Side-chain preferences of an antibody Fv at a charged loop site on TonB

An antibody at this site on protein TonB, from Azospirillaceae, has to cover a nonpolar, proline-containing loop bordered by arginines and glutamates. Burying nonpolar surface generally favors association, whereas taking water away from a charged group is costly unless a polar partner replaces it. All structures and binding outcomes described here are computed, and none is measured.

Target sequence: MSDLEPLFRPRLQYPERALRLRREGRVIVEFRIGNDGAPQDVRVVEAIPPGLFEQSALRYAAGLRYHPGEKPPHPAETMGRERDRQRLEVRFEMRGQA

Starting Fv: VH: QVQLQESGPGLVKPSETLSLTCTVSGFLDGGYNWHWVRQAPGKGLEWLGVIYGGGLTKYNTPFTSRLTISVDTSKNQFSLKLSSVTAADTAVYYCAREDDFPIDHWGQGTLVTVSS VL: EIVLTQSPDFQSVTPKEKVTITCRASQSVEDYLHWYQQKPDQSPKLLIKHANELLSGIPSRFSGSGSGTDFTLTINSLEAEDAATYYCQQGYFTPLTFGQGTKLEIK

Numbering is sequential along each chain rather than by an antibody scheme. Binder residues carry the label VH or VL, and unlabelled residues belong to TonB. Each step is made from the running best, initially the starting Fv, and only mutations that improve on it are carried forward.

In the first step, VH F101T probably makes no difference to predicted binding. In CDR-H3, VH Phe101 lies against Arg23, Pro49 and Leu52, of which the smaller threonine reaches only Pro49. VL Tyr92 also loses Pro49, but VH Asp100 gains packing against Arg23 and VL Thr94 meets Pro50. These new contacts may offset the missing ring. The phenylalanine stays.

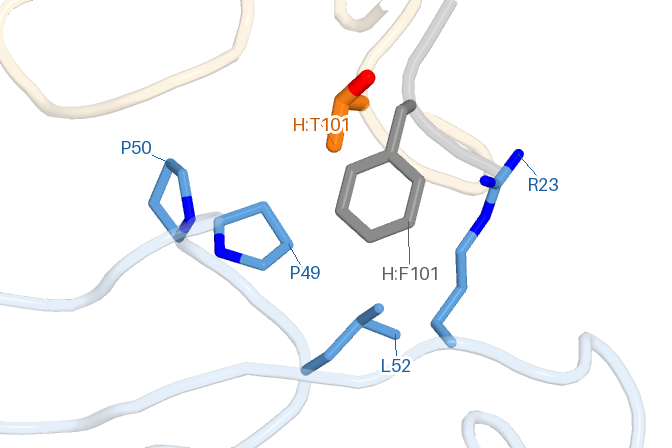
VH F101T is shown with Arg23, Pro49, Pro50 and Leu52, with the old side chain gray, the new one orange and target residues blue. Only one of the repeated predictions is pictured each time, with dashes for its possible hydrogen bonds; the text goes by what most predictions agree on, which may be fewer bonds.

For the VH L56T variant, the predicted strength of binding shrinks. VH Leu56 in CDR-H2 rests on Glu54 and Leu58, and with threonine the complex has no reliable modelled arrangement. A shorter, more polar side chain plausibly fails to cover the target leucine and the aliphatic part of the glutamate.

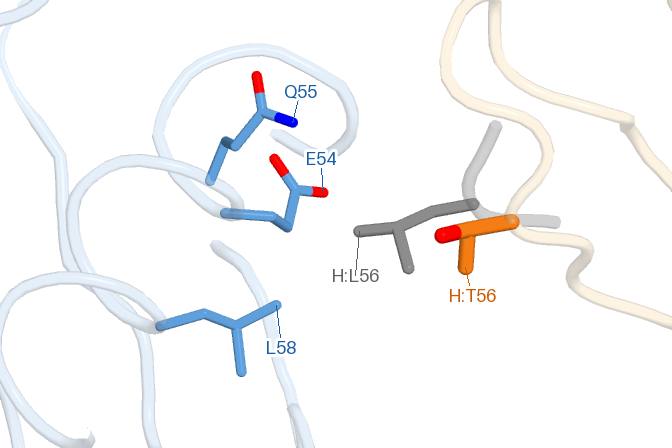
VH L56T is shown beside Glu54, Gln55 and Leu58.

Set against the running best, the VH Y52F + VL D31S variant is predicted to bind much more weakly. Beforehand, VH Tyr52 in CDR-H2 covers Pro50 and Gly51, while VL Asp31 in CDR-L1 forms a salt bridge with Arg23. The variant gives up a phenolic hydroxyl and a negative charge, and it cannot be placed on TonB with confidence. Loss of the salt bridge is a reasonable explanation, but this step does not separate the mutations.

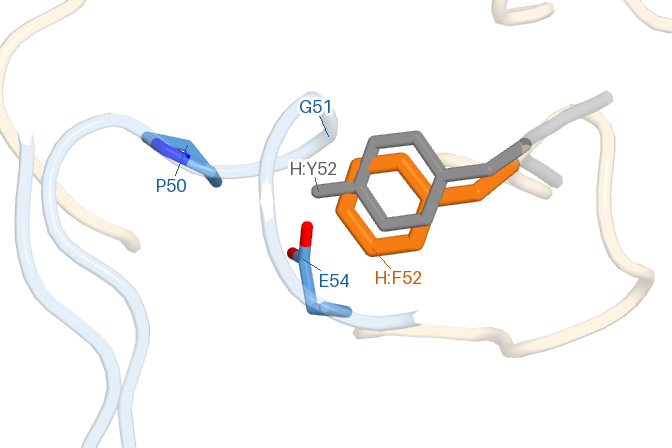
VH Y52F is shown with Pro50, Gly51 and Glu54.

VH G54Y probably leaves modelled binding unchanged. VH Gly54 in CDR-H2 only grazes Gln55, whereas the tyrosine hydrogen-bonds to Glu54 and lies against both of these helix residues. VH Leu56 gains Val44, and VH Tyr52 loses Pro50. The added contacts bring no net benefit, perhaps because they come with a shift of the neighboring ring, and the glycine is kept.

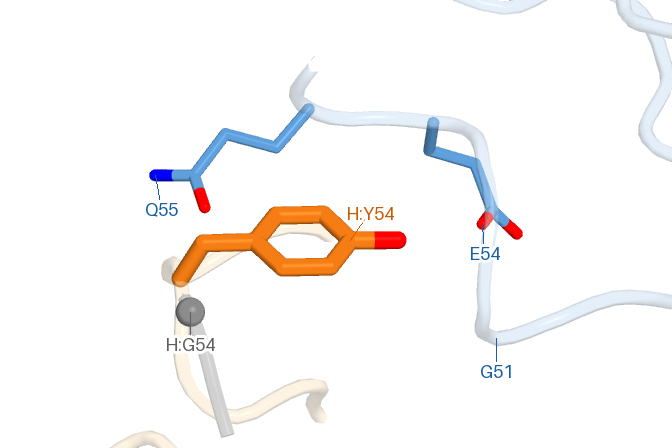
VH G54Y is shown near Gly51, Glu54 and Gln55.

With VH N33D, the computed strength of binding falls sharply. VH Asn33 in CDR-H1 makes only marginal contact with Arg17 and Gly51, and the variant yields no dependable complex. Such light contacts do not explain so large a loss. One possibility is that the position needs the hydrogen-bond donor of the amide, which aspartate replaces with a charge that is costly to bury.

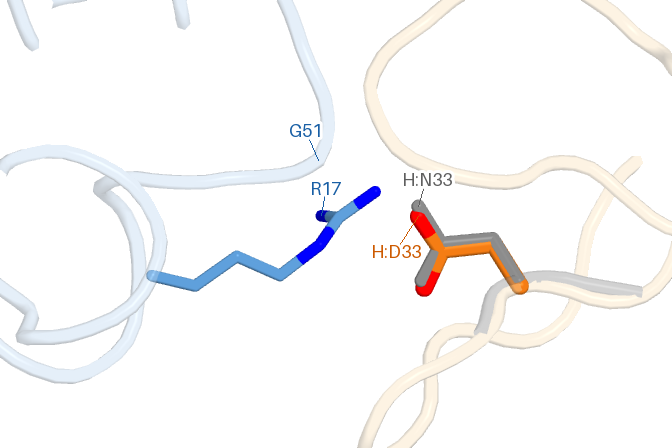
VH N33D is laid onto the earlier design's pose, beside Arg17 and Gly51.

Compared with the running best, VH F101D + VL F93R is expected to bind more weakly. VH Phe101 originally contacts Arg23, Pro49 and Leu52, and VL Phe93 in CDR-L3 sits against Ile48. With both rings replaced by charged groups, the position of the Fv becomes uncertain. A carboxylate facing proline and leucine seems a poor match, although this pair alone cannot assign the loss to either mutation.

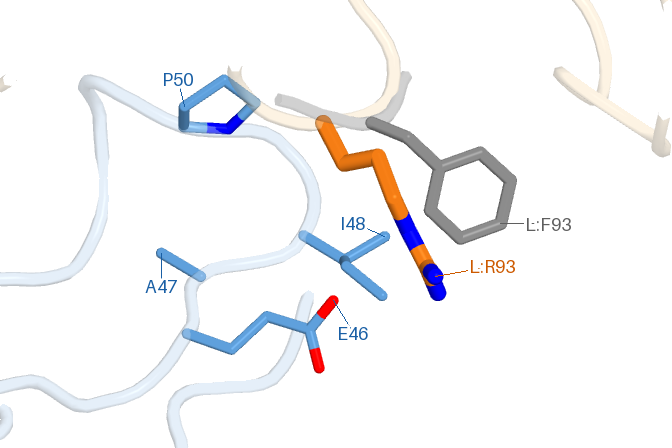
VL F93R is shown with Glu46, Ala47, Ile48 and Pro50.

VH Y52S probably impairs binding, and the predicted loss is large. The ring of VH Tyr52 covers Pro50 and Gly51, and no well-defined complex is obtained with serine. Because glycine has no side chain, the binder must supply the bulk for contact there, and serine is presumably too short.

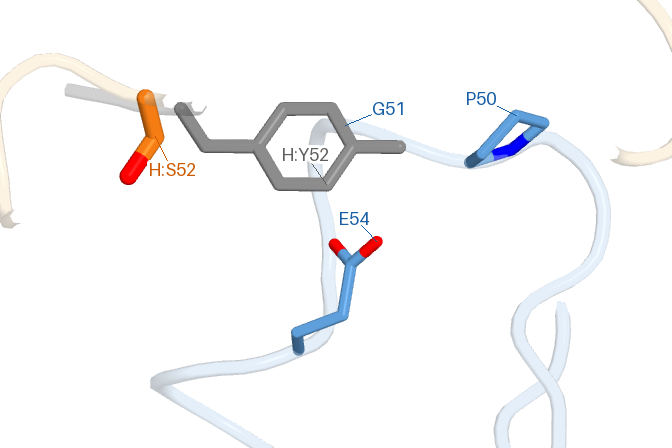
VH Y52S is overlaid on the earlier design's pose, with Pro50, Gly51 and Glu54.

For the VL D31Y variant, predicted binding strength drops steeply. The carboxylate that paired VL Asp31 with Arg23 is gone, and the new contacts cannot be assigned reliably. Tyrosine can in principle stack against an arginine, but here that appears to be no substitute for a compact acid.

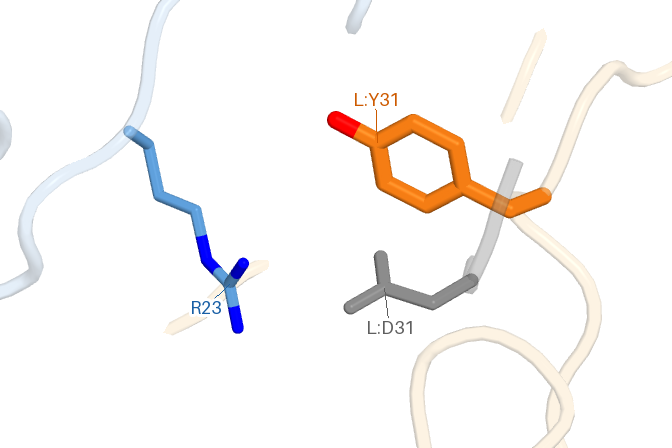
VL D31Y is shown next to Arg23.

Relative to the running best, VL D31W + VL H50Q binds far more weakly in the prediction. Both original residues engage Arg23, VL Asp31 through its salt bridge and VL His50, in CDR-L2, through a hydrogen bond and packing. The variant has no settled binding geometry. Disruption around the arginine is the likely cause, though the share due to the glutamine is unknown.

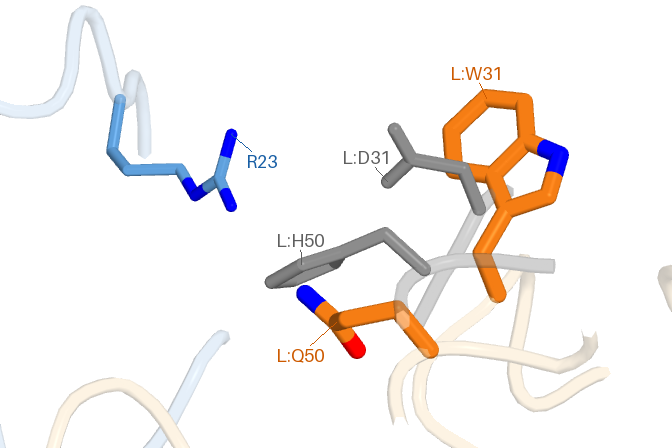
VL D31W + VL H50Q is shown with Arg23.

VL Y32K is predicted to impair binding severely. VL Tyr32 in CDR-L1 lies against Pro49, and the lysine variant gives no trustworthy placement. Aromatic rings pack well on proline, so the loss may reflect removal of that flat surface, together with a new positive charge near Arg23. The starting Fv remains the running best.

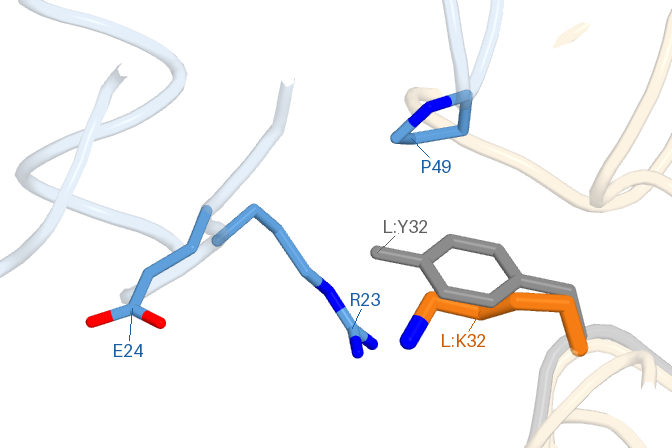
VL Y32K is laid onto the earlier design's pose, near Arg23, Glu24 and Pro49.

For the VH G31K + VL G91V variant, the predicted strength of binding grows. VH Gly31 in CDR-H1 makes a backbone hydrogen bond to Arg17, whereas the lysine has no persistent target contact. In CDR-L3, VL Val91 only brushes Pro49 and Pro50, as the glycine did. Elsewhere, VH Lys58 gains a salt bridge with Glu54 and VL Phe93 reaches Glu46. VH Asp99 loses its salt bridge with Arg17, VH Phe101 its contact with Arg23, and VL Tyr92 its contact with Pro49.

The contacts of the mutated residues do not account for the gain. Replacing glycines may restrict the loops or adjust how they sit, but neither mutation can be credited alone. Both are carried forward.

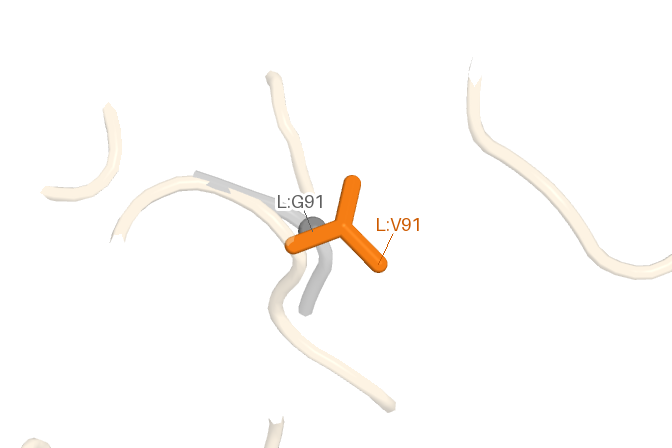
VL G91V is shown with no target residue close enough to be drawn.

Against this new running best, the VL D31K variant is expected to bind much more weakly. Lysine puts a positive charge where VL Asp31 paired with Arg23, and the modelled complex is no longer well defined. Repulsion may contribute, but neutral tyrosine also fares badly here, so the missing acid is the simpler common explanation.

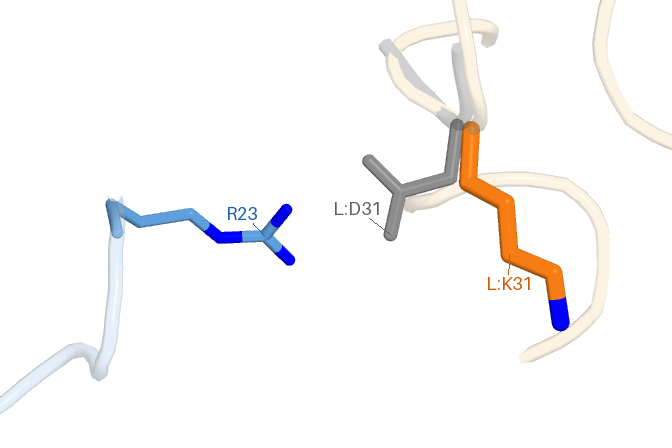
VL D31K is overlaid on the earlier design's pose, beside Arg23.

VH Y52M probably improves binding, according to the prediction. In the running best, VH Tyr52 contacts only Gly51, whereas methionine spans Gly51 and Glu54. VH Asn33 gains a hydrogen bond to the Gly51 backbone, the backbone of VH Gly53 bonds to Gln55, and VH Lys31 settles against Arg17. The salt bridge from VH Lys58 to Glu54 and the contact of VL Phe93 with Glu46 are lost.

Taken with the serine result, this suggests that the position needs nonpolar reach but not a ring, and that a flexible chain lets nearby polar groups approach the target. The methionine joins the running best.

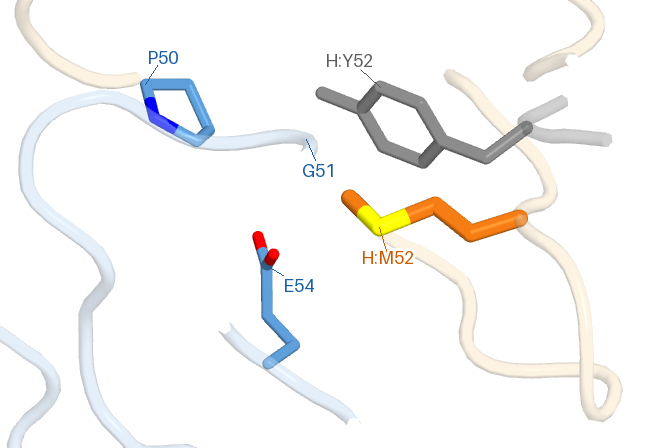
VH Y52M is shown with Pro50, Gly51 and Glu54.

With VL F93R, now as a single mutation, the computed strength of binding rises. Arginine preserves the contact that VL Phe93 made with Ile48 and adds a salt bridge to Glu46 on the adjoining strand. Its aliphatic stem and charged tip appear well suited to a nonpolar residue next to an acid. This points to VH F101D as the liability in the earlier pair, although the background has since changed. The arginine is carried forward.

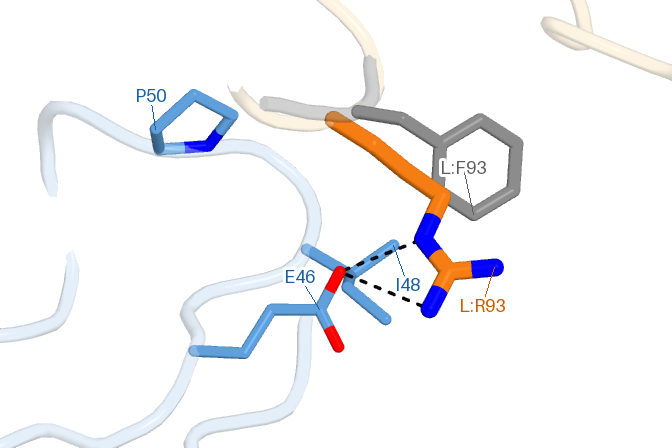
VL F93R is shown beside Glu46, Ile48 and Pro50.

Retested against the current running best, VL D31Y is predicted to bind more weakly. The salt bridge to Arg23 disappears, and the tyrosine finds no lasting partner. VL Tyr32 and VL His50 also stop packing against that arginine. VH Asp100, by now paired with Arg17, switches to Arg23, while VH Asp99 takes over Arg17. The loss is smaller than in the starting Fv, possibly because this exchange of acids partly compensates, but the aspartate is retained.

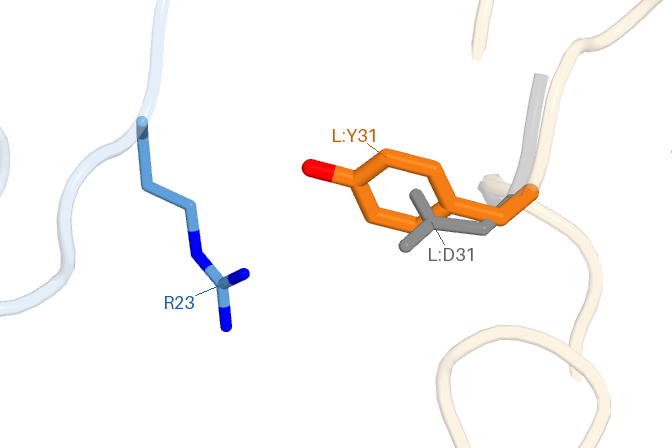
VL D31Y is shown with Arg23.

VH G53D + VL Y32V probably impairs binding, by a wide predicted margin. In CDR-H2, VH Asp53 makes a backbone hydrogen bond to Gln55, which the glycine only skims in the running best. VL Tyr32 lies against both Arg23 and Pro49, whereas valine hardly reaches Pro49. VL Asp31 loses its salt bridge with Arg23, and again VH Asp100 moves from Arg17 to Arg23 as VH Asp99 pairs with Arg17. Removal of the ring would fit the VL Y32K result, but a cost from the new aspartate cannot be excluded.

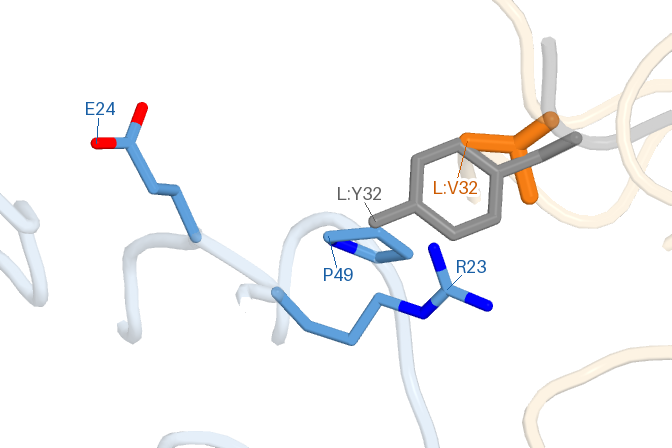
VL Y32V is shown near Arg23, Glu24 and Pro49.

For the VH F101Y variant, the modelled strength of binding shrinks greatly. Tyrosine keeps the contacts of VH Phe101 with Pro49 and Leu52 but loses Arg23. That change alone hardly explains the result, since threonine gave up more contact at no evident cost in the starting Fv. The added hydroxyl may crowd the site or become buried without a partner, which a short side chain could avoid.

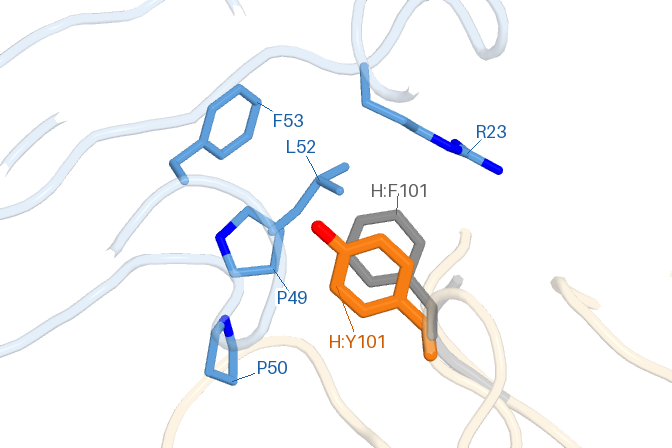
VH F101Y is shown with Arg23, Pro49, Pro50, Leu52 and Phe53.

The best design of the series is VH G31K + VH Y52M + VL G91V + VL F93R. It is predicted to bind far more strongly than the starting Fv, and its interface is modelled with confidence.

Final Fv: VH: QVQLQESGPGLVKPSETLSLTCTVSGFLDGKYNWHWVRQAPGKGLEWLGVIMGGGLTKYNTPFTSRLTISVDTSKNQFSLKLSSVTAADTAVYYCAREDDFPIDHWGQGTLVTVSS VL: EIVLTQSPDFQSVTPKEKVTITCRASQSVEDYLHWYQQKPDQSPKLLIKHANELLSGIPSRFSGSGSGTDFTLTINSLEAEDAATYYCQQVYRTPLTFGQGTKLEIK

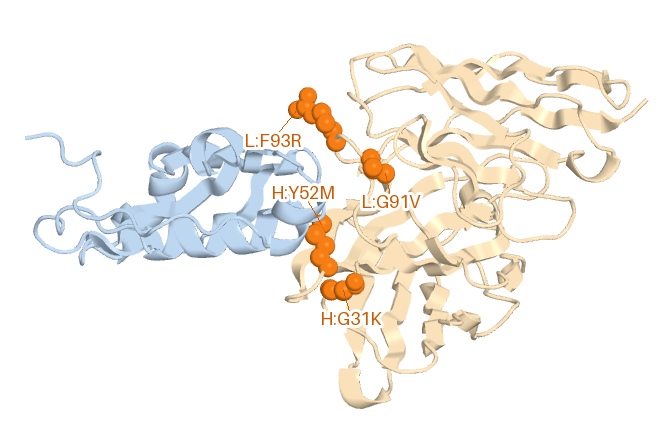
The whole final complex is shown with TonB pale blue, the Fv pale orange and the side chains that differ from the start as orange spheres.

The predictions favor a binder that covers the TonB loop from Ile48 to Leu52 with nonpolar surface and pairs the charges around it. Arg23 is best served by an acid at VL Asp31 and an aromatic ring at VL Tyr32, with VL His50 alongside. On the loop and adjacent helix, the preferred residues are a long, flexible VH Met52, a nonpolar VH Leu56 and a neutral amide at VH Asn33, which bonds to the Gly51 backbone. VH Phe101 covers Pro49 and Leu52, although threonine is tolerated in the starting background. At the edges, VL Arg93 pairs with Glu46 while covering Ile48, and VH Asp100 pairs with Arg17. VH Lys31 and VL Val91 are supported only as a pair.

The predictions disfavor removing the acid from VL Asp31 or the ring from VL Tyr32, placing short polar side chains at VH positions 52 and 56, turning VH Asn33 into an acid, and adding a hydroxyl to VH Phe101.